# Mutating a minibinder against Cse2/CasB

The surface this binder covers is a stretch of helix and loop near the target's C-terminus, along with a few residues from earlier in the chain. It offers aromatic rings, a histidine and a proline to pack against, with charged side chains around them. The target is the type I-E CRISPR-associated protein Cse2/CasB from Pyramidobacter, possibly just one domain of it. Every structure and binding effect described here was computed, not measured.

Target: MWIVAEKEEGKQVNEEKKKELPELVKRLPNTCQRTLLKRCAGRSLTDSVKALGAYFALKPDHVTPWQEERHFAVVSLYCLWKDDERGSQFPLEECLRCVKESESLDHHVMTLLDSRWDEHNDLFQAKLYRLVQLVKSRAQGFSPDFARLYQDLLYWDHPDRFIQKRWARVYFNENTDNQTEEEE

Starting binder, 64 residues: SNYYNFSPEGIIAEILSIEDPEKALEYVNWYLKNLELIGLDTPEFREILEEMKKEIEEKIKASQ

Predicted complex (target, then binder):
């Protein structure tokens, strides 16, 4: 019926949903920085010594030390695209729906949604990287909204699982009959 | 597409809206553990959450 309640003023808990997202990087990566950072995709900041200089050159002031591992995880994925390759940006779960070719992707998406960041975060980052790589290889003219992905990761482990519910609603949404959900 | 950026007031309202005190306790404990991660760690807000936690724990005891 009405998305209006969540898009307008009905925001007891989520009062600031419509605010502009904080910038993900304080400047666009140069070629060297992007190359170093994309090589770290799927790995932690702690294990990425060679990329530290590139990372901290791009880190905005709003990112605190407590947030750095999650922010780094997303910045390294962001660097998989050159700036002229990004096209239009959409939530990652929407990108995944758009590039789905078989139900095998469904299993990988569900595996990520069942995961917690605090579990064993290296395993989480590898699962996320796999999905983002698939988008990179298949998407034409669009890429993930990485600023939004970063915010999703900050709240990933919230007990309401509201991030995972939203991803599922978008990724598994409707049109199953229209898509010919053929298997691979 | 909506984006979320929780405020202390919004989080307090969320917790107060939860009827099941065991669920409310789970939420308040998550926020206490994660205030630094989500960028909301101030002594004032932490004190409010600790007070809410005590009140919720008393409700759980009273219902046992």
């Amino acid at each position: 019926m009405w998305i209006v309640a969540e898009k307008e003023e009905g925001k007891q808990v989520n009062e600031e949903k419509k605010k502009e997202l904080p910038e993900l990087v304080k400047r666009l990566p140069n070629t060297c920085q992007r190359t170093l950072l994309k090589r770290c995709a799927g790995r932690s900041l702690t294990d990425s010594v060679k990329a530290l200089g590139a990372y901290f050159a791009l880190k905005p002031d709003h990112v605190t030390p407590w947030q750095e591992e999650r922010h780094f995880a997303v910045v390294s994925l962001y660097c998989l695209w050159k700036d002229d390759e990004r096209g239009s940006q959409f939530p990652l779960e929407e990108c995944l729906r758009c590039v789905k070719e078989s139900e095998s992707l469904d299993h990988h998406v569900m595996t990520l949604l069942d995961s917690r960041w605090d579990e064993h975060n290296d395993l989480f980052q590898a699962k996320l990287y796999r999905l983002v790589q698939l988008v990179k290889s298949r998407a034409q003219g669009f890429s993930p909204d990485f600023a939004r992905l970063y915010q999703d990761l900050l709240y990933w482990d919230h007990p309401d699982r509201f991030i995972q519910k939203r991803w599922a609603r978008v990724y598994f949404n409707e049109n199953t009959d229209n898509q010919t959900e053929e298997e691979e | 597409s909506n984006y979320y950026n929780f405020s202390p007031e919004g989080i307090i309202a969320e917790i107060l809206s939860i009827e099941d005190p065991e669920k409310a306790l789970e939420y308040v404990n998550w926020y206490l553990k994660n205030l630094e991660l989500i960028g909301l760690d101030t002594p004032e807000f932490r004190e409010i959450l600790e007070e809410m936690k005590k009140e919720i724990e008393e409700k759980i005891k009273a219902s046992q």

In the starting model, the binder's N-terminal loop and second helix made the contacts. Each mutant was compared with the parent, meaning the best design up to that point.

## E26D and L37Q

Together, E26D and L37Q were predicted to weaken binding greatly. In helix 2, the shorter Asp26 lost its packing against target Pro159. Gln37 hydrogen-bonded to target Arg70 and the Leu154 backbone, but gave up leucine's packing on Gln67 and Leu154. Polar bonds may have been a poor trade for packing, though neither mutation was tested alone.

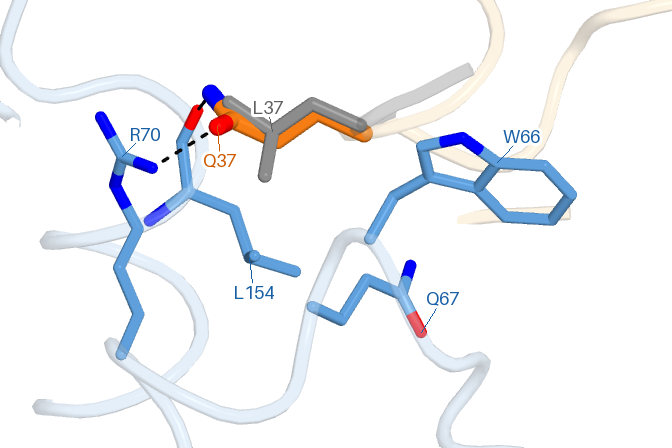
L37Q near target Trp66, Gln67, Arg70 and Leu154, with the old side chain gray, the new one orange and target residues blue. These views use one predicted model apiece and draw its polar contacts as dashes; the description keeps to bonds found in a majority of the models.

## Y3D

Y3D was predicted to be tolerated. Tyr3, in the binder's loop, had packed against target Leu21, Arg148 and Gln151. In a shifted pose, aspartate formed a salt bridge with target Arg166 instead, which perhaps offset the loss.

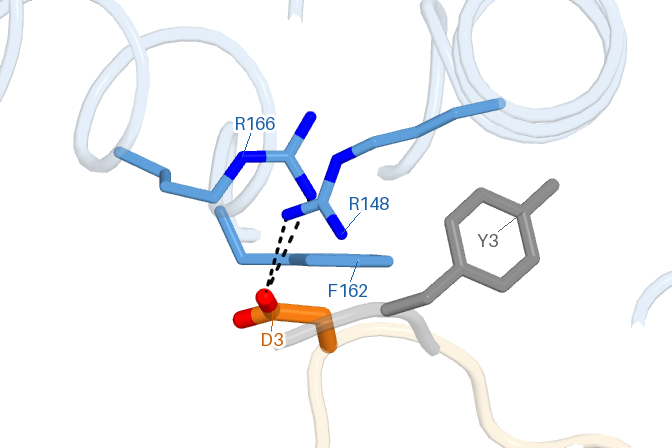
Y3D with target Arg148, Phe162 and Arg166, the old binder overlaid on the new pose.

## Y3Q and E36F

Predicted affinity fell with Y3Q and E36F. Gln3 found no stable partner, while Phe36 in helix 2 lay against target Trp66, as glutamate had. Losing the tyrosine's contacts with nothing in return may have mattered, but the phenylalanine could also be responsible.

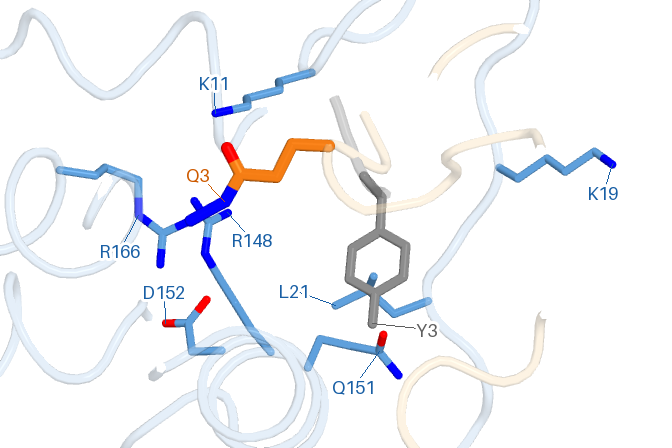
Y3Q with target residues including Leu21, Arg148, Gln151 and Arg166.

## Y3P

With Y3P, predicted affinity hardly moved. The binder repositioned, and proline only grazed target Phe162 and Arg166. The tyrosine's original packing therefore seemed dispensable.

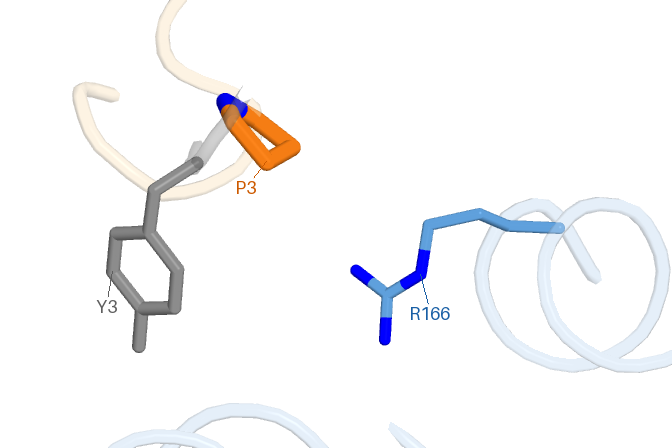
Y3P near target Arg166, with the old binder superimposed on the new pose.

## L16R

L16R was predicted to strengthen binding, and this mutant became the parent. Neither leucine nor arginine at this helix 1 position had a lasting target contact, so the contacts leave the gain unexplained. The pose shifted and binder Tyr4 hydrogen-bonded to target Arg166, but that bond had appeared in all the earlier mutants too.

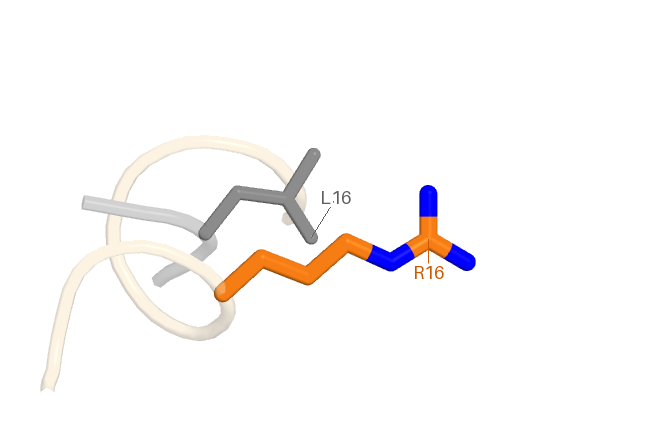
L16R, with no target residue near enough to draw.

## Y27K and I38Y

The pairing of Y27K and I38Y was predicted to be highly damaging. In helix 2, Lys27 replaced tyrosine's hydrogen bond to target Asp160 with a salt bridge and still touched His158 and Pro159. Tyr38, like isoleucine, packed on target Tyr155. However, binder Glu26 lost Pro159 and binder Trp30 lost Tyr155, suggesting that one or both mutations disturbed the neighbors' fit.

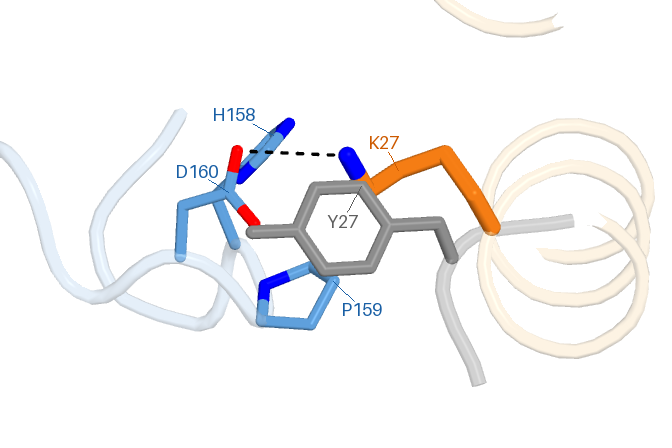
Y27K beside target His158, Pro159 and Asp160.

## E26W

Predicted affinity dropped sharply with E26W. Tryptophan packed against target Pro159 just as glutamate had, but the pose changed. The bulky ring may have fitted poorly, or the negative charge may have been useful; the contacts alone do not say.

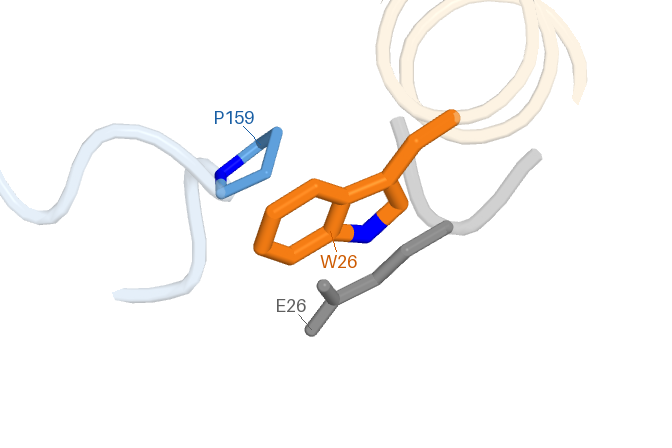
E26W next to target Pro159.

## I38V

I38V left predicted binding essentially unchanged. Valine kept isoleucine's contact with target Tyr155, so a slightly smaller branched hydrophobic side chain appeared sufficient.

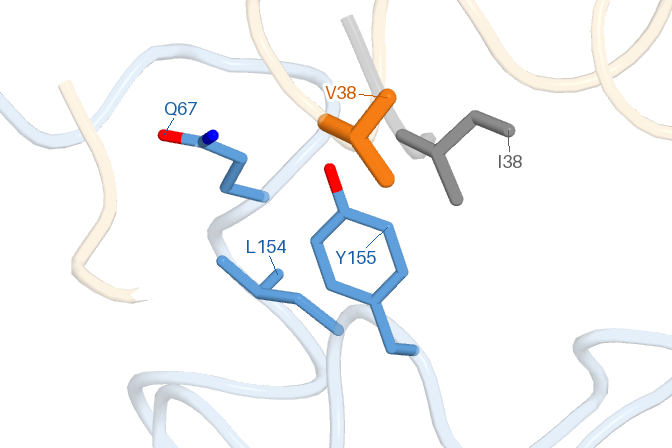
I38V with target Gln67, Leu154 and Tyr155.

## K33P

K33P was predicted to weaken binding. In the parent, Lys33 on helix 2 formed a salt bridge with target Asp118, and proline offered no replacement contact. The missing charge is a likely cause, and proline may also have strained the helix.

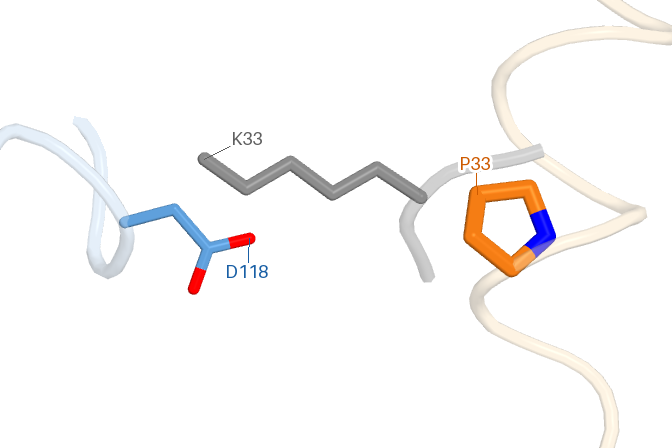
K33P and target Asp118.

## E36P

The prediction for E36P was neutral. Proline still rested against target Trp66 but lacked the hydrogen bond that glutamate made to it in the parent. That bond apparently contributed little.

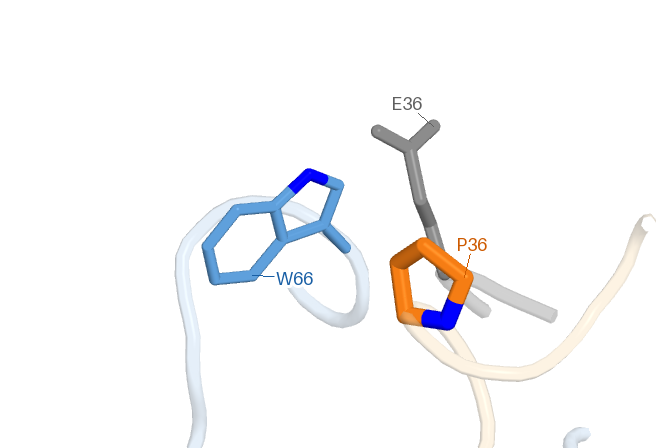
E36P beside target Trp66.

## K23R and E36D

Predicted affinity rose with K23R and E36D, and both were carried forward. In helix 2, Arg23 brushed target Pro159 and Asp160, where lysine had made no regular contact. Asp36 left target Trp66 and only skimmed Thr64.

As the pose shifted, binder Leu37 gained packing on target Tyr155, while binder Tyr4, Trp30 and Leu37 each lost a hydrogen bond. The new packing may have outweighed those bonds, but neither mutation can be credited alone.

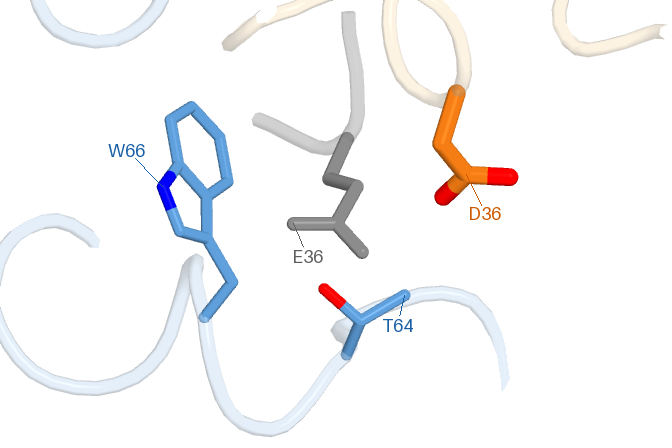
E36D with target Thr64 and Trp66.

## E14K

E14K was predicted to weaken binding severely. Glu14, in helix 1, had packed on target Met1 and sat near the like-charged Asp160. Reversing its charge might seem helpful, yet lysine found no steady partner. The binder moved, and its Arg23 gained a salt bridge to Asp160 while its Leu37 came off target Tyr155. The lost packing may have cost more than the improved charge pairing returned.

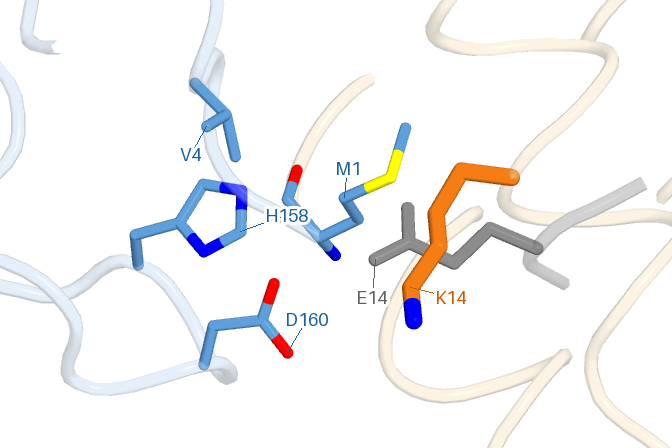
E14K with target Met1, Val4, His158 and Asp160.

## K61R

K61R was predicted to be tolerated. This helix 3 position made no consistent target contact with either side chain, and the swap preserved its charge.

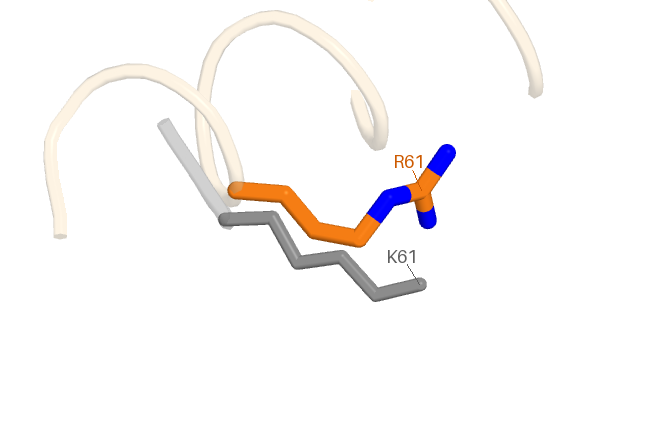
K61R, with no target residue within drawing range.

## Y3P on the L16R, K23R, E36D parent

On this parent, Y3P was predicted to be advantageous, and it was kept. Tyr3 had packed against and hydrogen-bonded to target Arg148. Proline packed on target Tyr155 instead, while binder Tyr4 lost its contact with target Ile163.

The same mutation had been neutral earlier, when proline did not reach Tyr155. The intervening mutations may have positioned the loop so that proline's nonpolar ring could meet that aromatic side chain.

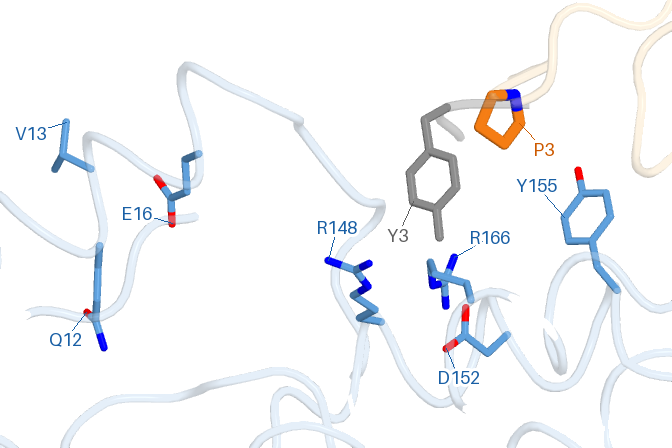
Y3P with target residues including Arg148, Asp152, Tyr155 and Arg166.

## E26A and W30L

Combining E26A with W30L was predicted to be severely damaging, and the complex could not be modelled with confidence. In the parent, Trp30 on helix 2 spanned target Tyr155, Asp157, His158 and Pro159, and Glu26 also touched Pro159. Smaller side chains probably could not cover this patch, though the two effects cannot be separated.

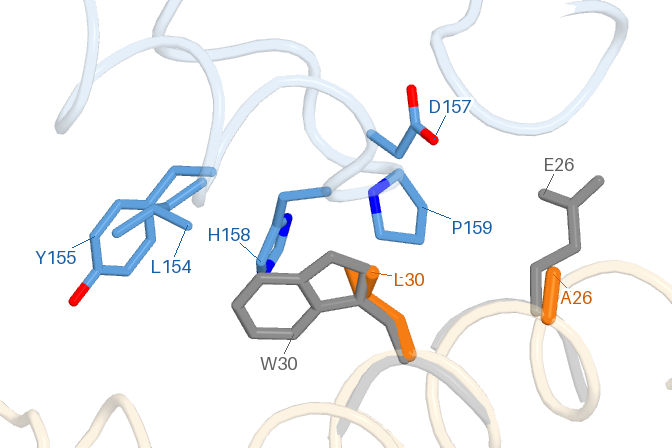
W30L and E26A overlaid on the parent's pose, with target Leu154, Tyr155, Asp157, His158 and Pro159.

## K33E

Predicted affinity fell steeply with K33E. The salt bridge to target Asp118 disappeared, and the binder's loop traded some contacts with target Tyr155, His158 and Phe162 for Gln151 and Asp152. Glutamate suits helices well, so this result and K33P together point to the positive charge as the important feature.

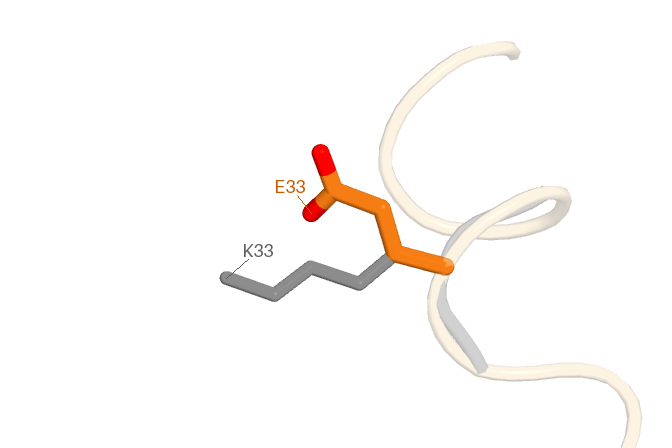
K33E with the old binder laid over the new pose and no target residue close enough to show.

## Y31T

Y31T was predicted to weaken binding substantially. Tyr31, in helix 2, had both packed against and hydrogen-bonded to target His158. Threonine also carries a hydroxyl but was probably too short to do either. The pose shifted, costing binder Pro3 its contact with target Tyr155 and binder Tyr27 its hydrogen bond to target Asp160.

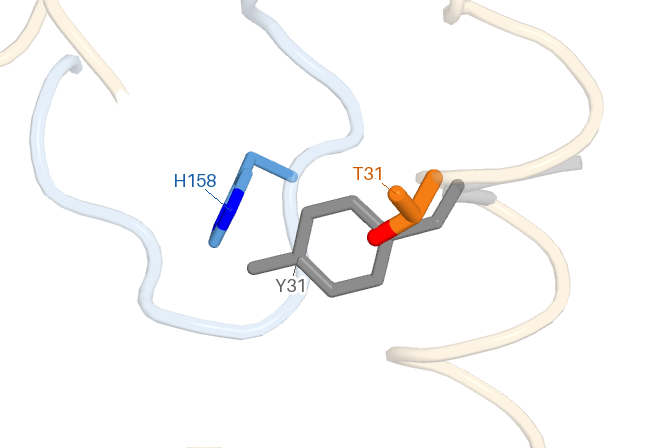
Y31T near target His158.

## The resulting design

The best design carried Y3P, L16R, K23R and E36D. Its predicted binding was far stronger than the starting binder's, and its interface was modelled with confidence.

Final binder: SNPYNFSPEGIIAEIRSIEDPERALEYVNWYLKNLDLIGLDTPEFREILEEMKKEIEEKIKASQ

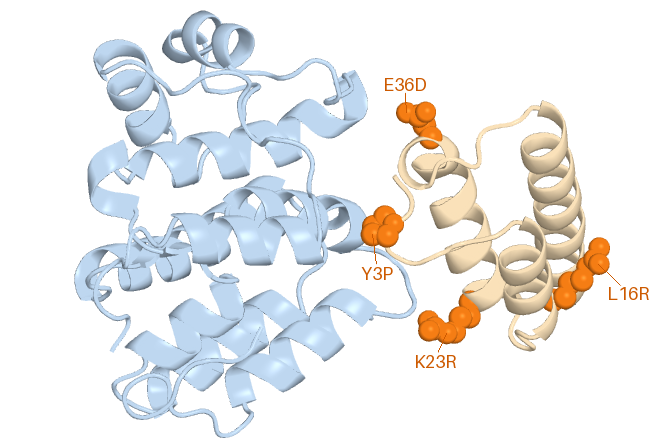
The final complex, with the target pale blue, the binder pale orange and the mutated side chains as orange spheres.

## What this target wants

The predictions favor nonpolar packing around target Tyr155, supplied by binder Pro3, Tyr4, Phe6, Trp30, Leu37 and Ile38, with valine also acceptable at 38. They also favor aromatic side chains along the target's Asp157 to Asp160 loop, from binder Tyr27, Trp30 and Tyr31. The evidence is most direct for Tyr31, since positions 27, 30 and 37 were changed only in double mutants, and 4 and 6 were never varied.

Around this core, the models favor a positive charge at binder position 33, facing target Asp118, and keeping Glu14 and Glu26. Arg16 and the Arg23/Asp36 pair are worth retaining, although the reasons are less clear. Binder positions 3 and 36 accepted several side chains.

The changes to avoid, by these predictions, are shrinking the helix 2 aromatics, placing a bulky ring at 26 and reversing the charge at 14 or 33. A new salt bridge or hydrogen bond did not rescue predicted affinity in the mutants that lost packing on Tyr155 or Pro159.